The binder covers a largely helical surface on a sigma factor from Micromonosporaceae, where exposed leucine, alanine and aromatic side chains lie among several arginines. Sigma factors direct bacterial RNA polymerase to promoters.

The target sequence is: MTDRYPAPPEGFADFVTARSAALLRSAWLLTGDAGRAEDLLQTVLAGAWRRWSTVVAAGHPEAYLRRALFTTYVSWWRRPVAGRVPGRHATGGHRTR

The starting design, a minibinder of 93 residues in four helices, is: SIKMKKEEVEEIRRLLPGEGKLRQEIKERTEEYGEEEIEKKRRELVKELRDNLEELEDAQDNNPTEEQLKKLIEKQKKIFKKFDKLSKKIFGQ

In silico complex, binder last:
């Protein structure tokens, strides 16, 4: 038996082939940049690869992936930032980005 | 392992159409609708989304009621519909 790359979960490759263009457009709407859109979608798909049976069992894999694009994108903007914005107490703690 | 994750990433990359195809599609479509207007609408929707996700996280950290979560999730569905509408306007679906 020849060694191969690890096989994607059942149905994953077919799903990505069918829906990746729509998901990539959704990623671009978030990022505003084609390269960053591809990076975002690849990050999300790598996570979904490991959880594919769970994603499918929930019944709405494209909606799940679109939500994952959104939440992953927001997490990319929550980097720590030196210094704090003084004044109004809009949060209960210090401000980070 | 790192080796297995690298192979997963490479397989996913093979399945994607690539940023060059997306870049071409964006250029063709935004010439039709005005690049600056699309970017303004895109930024507005992204802000709505960020605000909604922050509200959901704050609610979840503070023992939310089922009704509070349903309200925020319904707001999120409306934001997703706005993204779908913008995508259909730009890309035709």
């Amino acid at each position: 038996m020849t060694d191969r790359y690890p096989a994607p979960p059942e149905g994953f490759a077919d799903f990505v082939t069918a829906r990746s263009a729509a998901l990539l457009r959704s990623a671009w709407l978030l990022t505003g940049d084609a390269g960053r859109a591809e990076d975002l979608l690849q990050t999300v798909l790598a996570g979904a690869w490991r959880r594919w049976s769970t994603v499918v069992a929930a019944g709405h894999p494209e909606a799940y992936l679109r939500r994952a694009l959104f939440t992953t994108y927001v997490s990319w903007w929550r980097r720590p930032v030196a210094g704090r914005v003084p004044g109004r107490h809009a949060t209960g703690g210090h401000r980070t980005r | 392992s790192i080796k297995m994750k690298k192979e997963e990433v490479e397989e996913i990359r093979r399945l994607l159409p690539g940023e060059g195809k997306l870049r071409q599609e964006i250029k063709e479509r935004t010439e039709e609708y005005g690049e600056e207007e699309i970017e303004k609408k895109r930024r507005e929707l992204v802000k709505e989304l960020r605000d909604n996700l922050e509200e959901l996280e704050d609610a979840q950290d503070n023992n939310p009621t089922e009704e509070q979560l349903k309200k925020l999730i319904e707001k999120q569905k409306k934001i997703f519909k706005k993204f779908d509408k913008l995508s259909k306007k730009i890309f035709g679906q």

All structures and outcomes here come from computation, and none from measurement. Each round makes substitutions in the current lead, the best design so far. Residues belong to the binder unless identified as the target's.

## Round 1: Positions 57 and 80

The variant with Glu57 to Tyr and Phe80 to Tyr is predicted to bind the target better. In helix 3, position 57 trades a salt bridge with target Arg78 for packing against the same residue. In helix 4, Tyr80 lies against target Arg67 and Phe70, as the phenylalanine did. Tyrosine suits arginine-rich surroundings because it offers both a flat ring and a polar tip, but neither substitution can be credited alone. Both are carried forward.

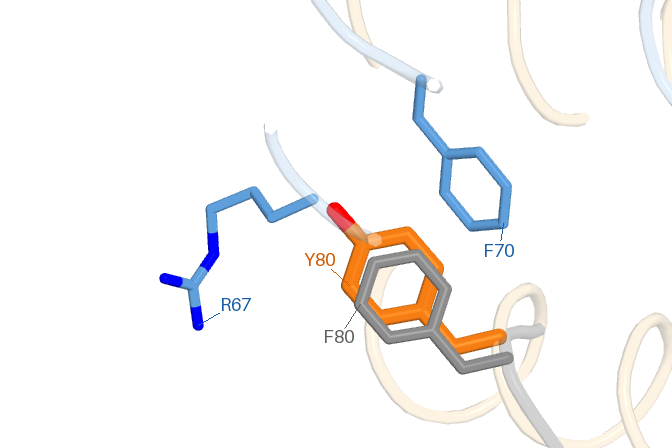
Phe80 to Tyr is shown with the old side chain in gray, the new one in orange, and target Arg67 and Phe70 in blue. Dashes in these pictures mark polar contacts in a single prediction; the description keeps to bonds found in a majority of the models.

## Round 2: Position 18

The binder bearing Gly18 to Ser is expected to stick about as well as the current lead. This loop glycine only grazes target Glu38, and serine finds no lasting partner. The substitution is not kept.

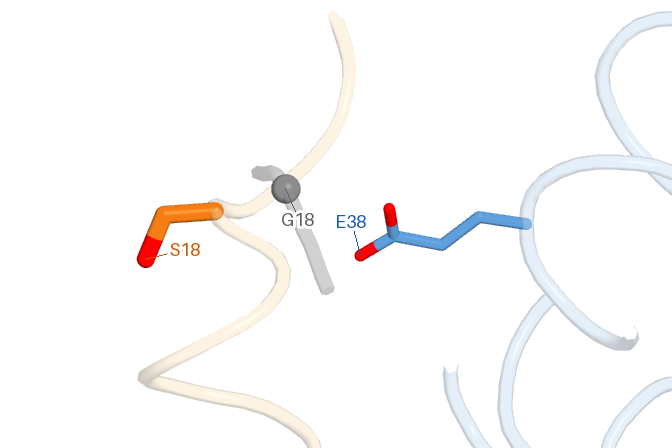
Gly18 to Ser is shown with target Glu38.

## Round 3: Positions 38 and 50

In the prediction, Ile38 to Val with Arg50 to Val appears neutral. Both sit in helix 3. Val38 rests on target Trp28, which isoleucine hardly reached, while Val50 gives up packing on target Tyr73 and Trp77 and only brushes target Val74. Leu16 also leaves target Leu41. Gains and losses may cancel, and the lead stands.

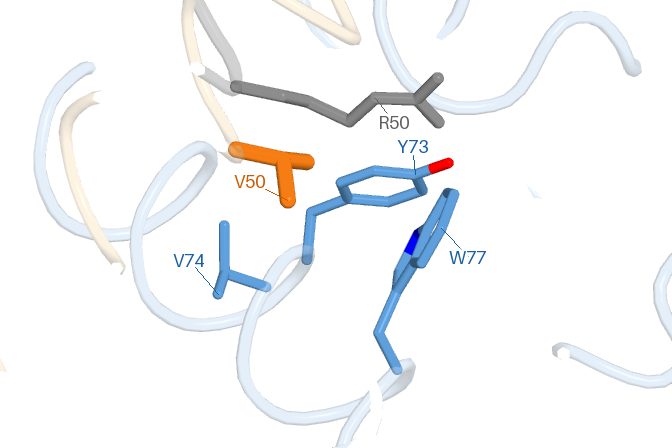
Arg50 to Val is shown with target Tyr73, Val74 and Trp77.

## Round 4: Positions 11 and 18

With Glu11 to Ala and Gly18 to Ser, the binder's modelled hold is essentially unchanged. Alanine in helix 1 still meets target Trp49, suggesting that this contact does not need the carboxylate. Ser18 again lacks a partner, although neighbouring Pro17 picks up target Ser20. Neither substitution is retained.

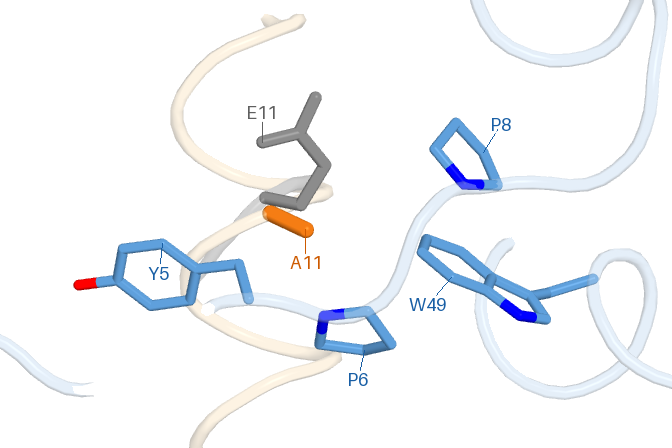
Glu11 to Ala is shown with target Tyr5, Pro6, Pro8 and Trp49.

## Round 5: Position 54

Glu54 to Ser makes no real difference to predicted affinity. This helix 3 position loses its salt bridge with target Arg78, which serine scarcely reaches. Exposed ion pairs often contribute little because water competes for both charges, and that may apply here. Glu54 stays.

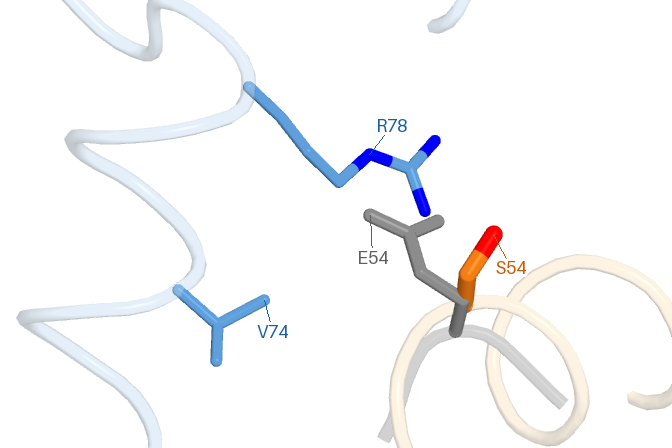
Glu54 to Ser is shown with target Val74 and Arg78.

## Round 6: Positions 8 and 42

The variant with Glu8 to Gln and Arg42 to Trp is predicted to bind far worse. In helix 1, Gln8 stays against target Trp49 but loses the salt bridge to target Arg50. In helix 3, Arg42 had packed against target Trp28, Leu29 and Gly32 and hydrogen-bonded to the backbone of target Leu29 and Leu30. Tryptophan loses those bonds and lies on target Leu30 and Tyr73.

The binder shifts, and among other changes Val46 parts from target Leu30. The bulky ring may fit poorly, the lost charge may matter, or both. The pair is discarded.

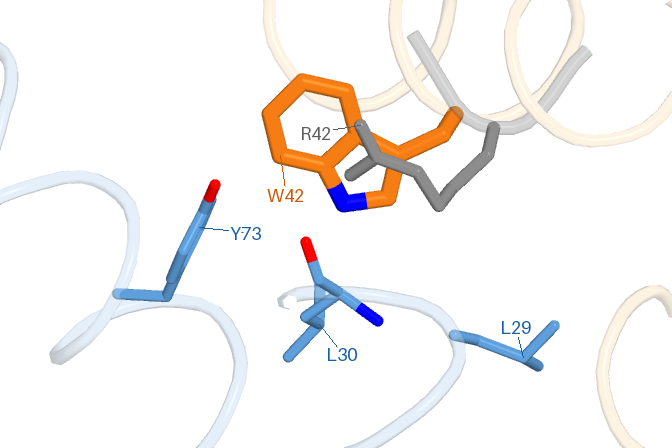
Arg42 to Trp is shown with target Leu29, Leu30 and Tyr73, with the old binder laid onto the new pose.

## Round 7: Position 50

The binder bearing Arg50 to Ile is expected to hold as well as the current lead. Isoleucine keeps the contact with target Trp77 and drops that with target Tyr73, while Val9 gains a backbone hydrogen bond to target Gln42. Arginine's charge and reach seem dispensable here, but the lead is not displaced.

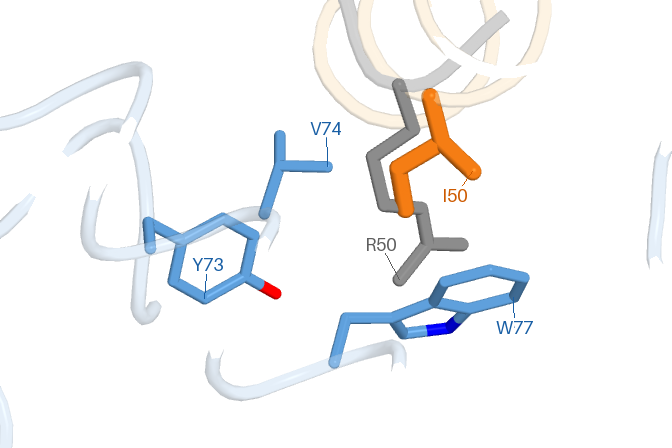
Arg50 to Ile is shown with target Tyr73, Val74 and Trp77.

## Round 8: Position 46

Val46 to Phe appears to compromise predicted binding. Valine in helix 3 sits against target Leu30 and Tyr73, whereas phenylalanine leaves the leucine and spreads across target Tyr73, Val74 and Trp77. A wider reach need not mean a better fit, and this space probably suits a compact side chain. Val46 stays.

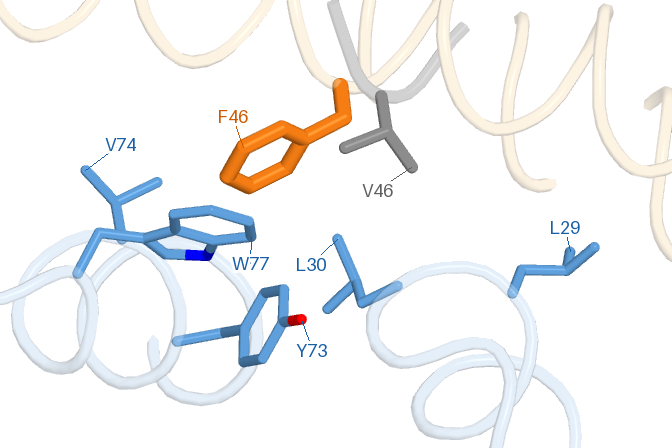
Val46 to Phe is shown with target Leu29, Leu30, Tyr73, Val74 and Trp77.

## Round 9: Positions 3 and 22

With Lys3 to Asn and Leu22 to Phe, the computed hold is about the same. Asn3, in the opening loop, makes a backbone hydrogen bond with target Arg50, where lysine had no stable contact. In helix 2, Phe22 keeps target Leu24 and Ala34 and adds target Arg25 and Trp28, while Glu19 loses target Ala34. The added contacts bring no evident benefit, and neither substitution is kept.

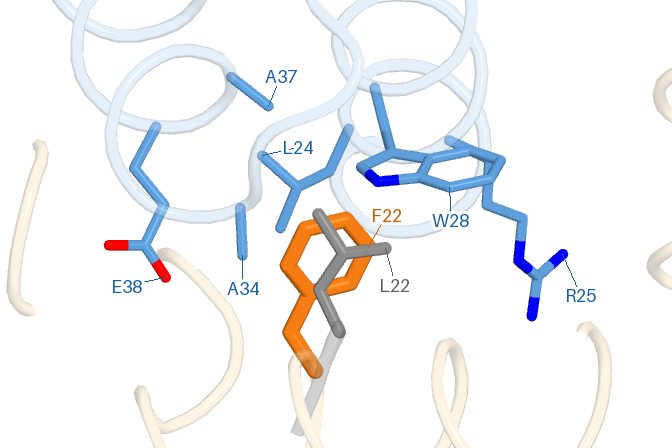
Leu22 to Phe is shown with target Leu24, Arg25, Trp28 and Ala34.

## Round 10: Positions 50 and 84

Arg50 to Gln with Asp84 to Glu brings no real change in predicted affinity. Gln50 keeps target Trp77 but not target Tyr73. In helix 4, Glu84 loses the salt bridge that aspartate made with target Arg66, a reminder that conserving charge does not conserve geometry. That bridge seems inessential in this variant, and the lead stands.

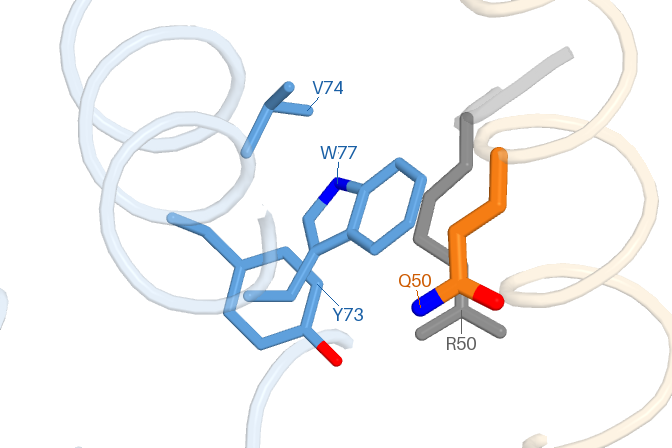
Arg50 to Gln is shown with target Tyr73, Val74 and Trp77.

## Round 11: Positions 18 and 50

The variant combining Gly18 to Ser and Arg50 to Ile is predicted to bind about equally well. As before, Ser18 has no steady partner, and Ile50 retains only target Trp77. Two individually neutral substitutions remain neutral together, and neither is adopted.

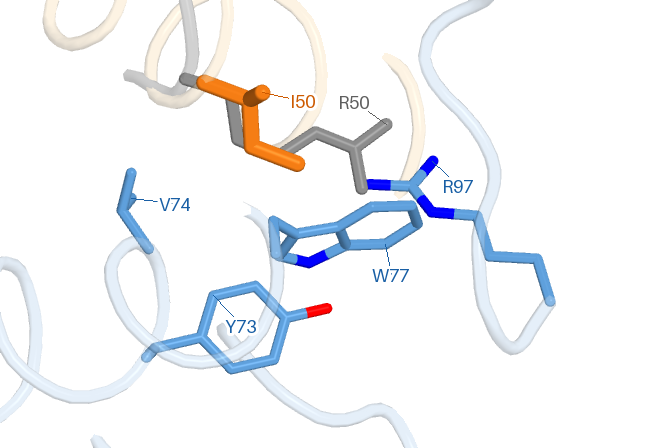
Arg50 to Ile is shown with target Tyr73, Val74, Trp77 and Arg97.

## Round 12: Position 61

The binder bearing Asp61 to Glu is expected to stick as well as the current lead. Neither side chain at this helix 3 position engages the target consistently, which probably explains the result, although Lys3 gains a backbone hydrogen bond to target Arg50. Asp61 stays.

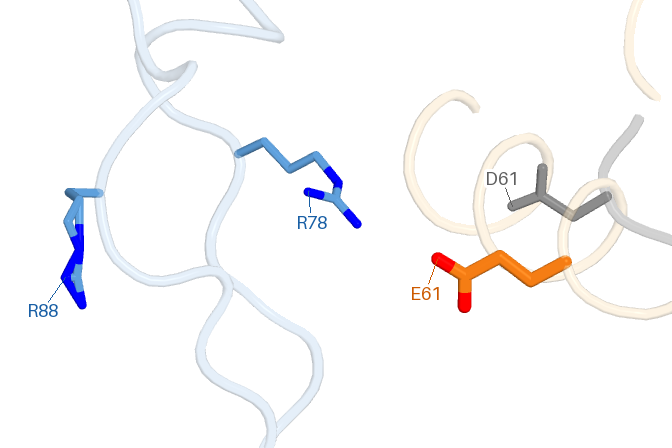
Asp61 to Glu is shown with target Arg78 and Arg88.

## Round 13: Position 42

Arg42 to Leu appears to boost predicted binding. Leucine gives up arginine's backbone hydrogen bonds and its contacts with target Trp28 and Gly32, and nestles against target Leu29 and Leu30. The binder shifts, bringing Met4 to target Gln42, Leu16 to target Glu38, and Pro17 from target Leu24 to target Ser20. Glu19 and Leu22 both leave target Ala34.

A medium-sized hydrophobic side chain plausibly matches the two target leucines without the cost of burying a charge or fitting in a tryptophan. This variant becomes the current lead.

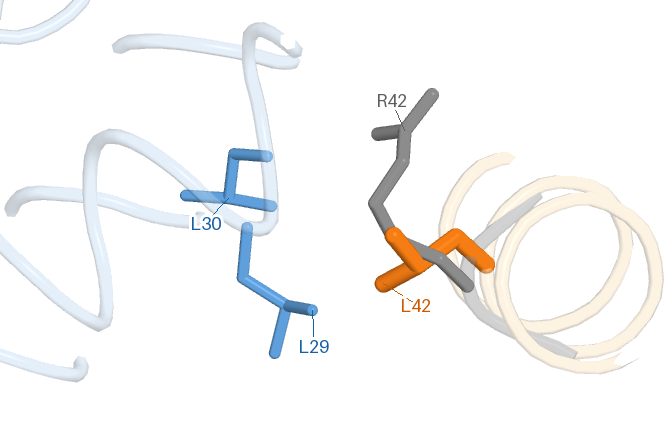
Arg42 to Leu is shown with target Leu29 and Leu30, with the old binder laid onto the new pose.

## Round 14: Position 25

With Glu25 to Tyr, the modelled hold is far weaker. Glutamate in helix 2 both lies along target Arg25 and forms a salt bridge with it, whereas tyrosine keeps only the packing. Met4, Ile38 and Phe83 also lose contact with target Gln42, Leu29 and Ser26, respectively. Unlike the ion pair in round 5, this one seems important, perhaps because it positions helix 2. Glu25 stays.

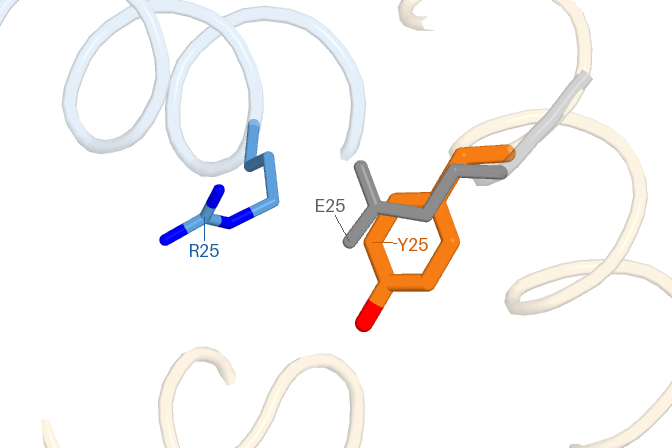
Glu25 to Tyr is shown with target Arg25.

## Round 15: Positions 42 and 81

Leu42 to Arg with Lys81 to Glu gives a predicted loss in affinity. Arginine recovers its hydrogen bonds to the backbone of target Leu29 and Leu30, and the binder moves, returning Pro17 to target Leu24 and Leu22 to target Ala34. Position 81, in helix 4, has no stable target contact in either form. Round 13 points to the reversal as the likely cause, although the charge change at 81 may contribute. Both are discarded.

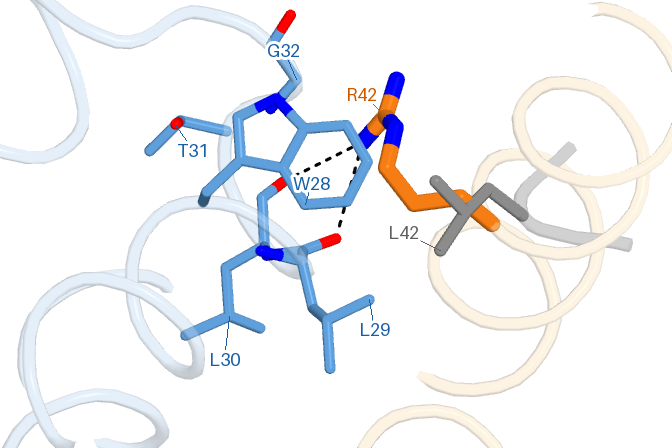
Leu42 to Arg is shown with target Trp28 through Gly32, with the old binder laid onto the new pose.

## Round 16: Position 80

The Tyr80 to Phe variant is predicted to bind about equally well. In the current lead, Tyr80 hydrogen-bonds to target Thr71. Phenylalanine cannot, but it packs against that residue and keeps target Arg67 and Phe70, so the ring seems to matter more than the hydroxyl. This hints that Tyr57 helped in round 1, though the pose has since changed. Tyr80 stays.

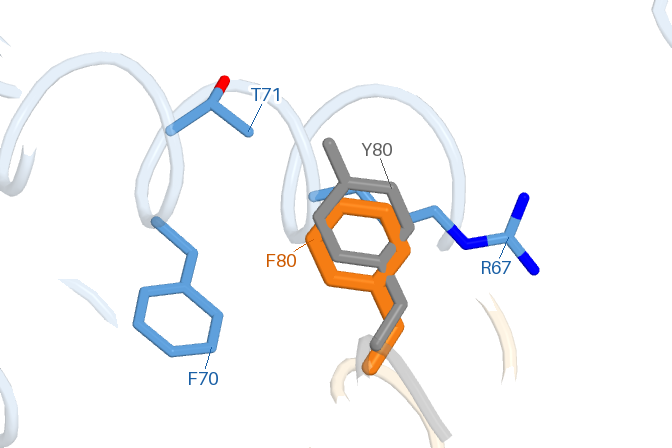
Tyr80 to Phe is shown with target Arg67, Phe70 and Thr71.

## Round 17: Positions 22 and 50

The binder bearing Leu22 to Phe and Arg50 to Val is expected to stick far worse than the current lead. Phe22 keeps target Leu24 but exchanges target Ala21 and Arg25 for target Trp28, Ala34 and Ala37. Val50 rests on target Trp77, which arginine only skimmed. The binder shifts, separating Ile26, Ile38 and Leu42 from target Arg25, Leu29 and Leu30, respectively.

Each substitution was tolerated in another pairing while position 42 was arginine. The pose adopted with Leu42 may leave less room for a ring at 22, but this round cannot separate the two effects. Neither is kept.

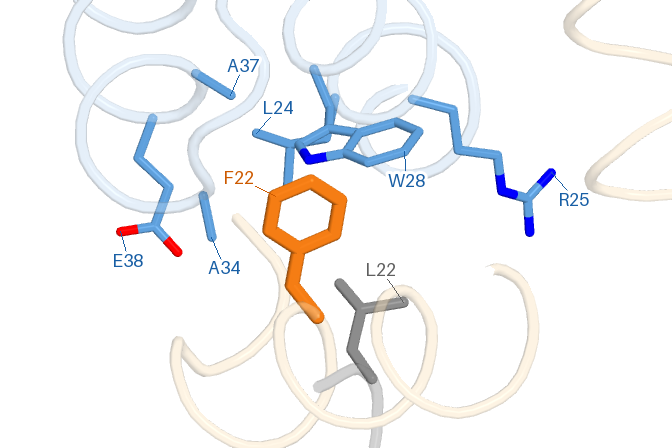
Leu22 to Phe is shown with target Leu24, Arg25, Trp28, Ala34 and Ala37, with the old binder laid onto the new pose.

## The resulting design

The best design overall is that of round 13, carrying Arg42 to Leu, Glu57 to Tyr and Phe80 to Tyr. It is predicted to bind far better than the starting design, and its interface is modelled with confidence.

Its sequence is: SIKMKKEEVEEIRRLLPGEGKLRQEIKERTEEYGEEEIEKKLRELVKELRDNLEELYDAQDNNPTEEQLKKLIEKQKKIYKKFDKLSKKIFGQ

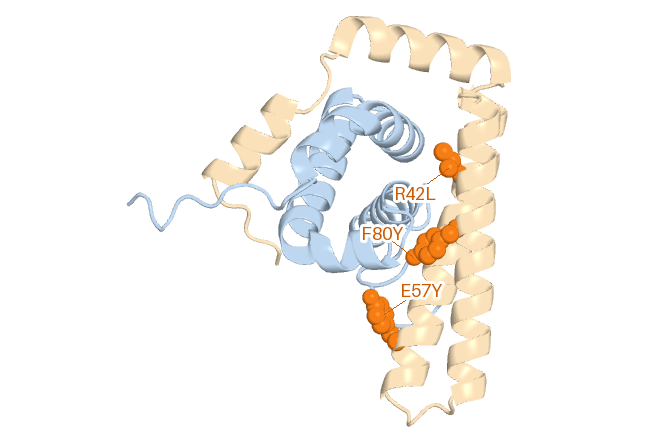
The whole complex is shown with the target in pale blue, the binder in pale orange, and Leu42, Tyr57 and Tyr80 as orange spheres.

## What this target wants from a binder

The predictions favor a broad hydrophobic face. Ile12 and Leu15 cover the patch around target Phe12, Val16 and Trp49, while Leu22 and Ile26 cover target Leu24, Arg25 and Trp28. Aromatic rings at 80 and 83 meet target Phe70, with tyrosine or phenylalanine serving at 80. Of these positions, only 22 and 80 were varied, so the roles of the others rest on modelled contacts alone.

The clearest preferences are for leucine at 42 against target Leu29 and Leu30, compact valine at 46, and glutamate at 25 opposite target Arg25. Tyr57 belongs to a favorable pair but has no steady target contact in the final model. Positions 11, 18, 50, 54, 61 and 84 tolerate the substitutions tried in the earlier pose.

The predictions argue against arginine at 42, phenylalanine at 46 and trading the charge at 25 for a ring. Tryptophan at 42 and, in the final pose, phenylalanine at 22 are also suspect, although each was tested only in a pair. On this surface, side chains of matching size and chemistry appear to do more than larger ones that simply reach further.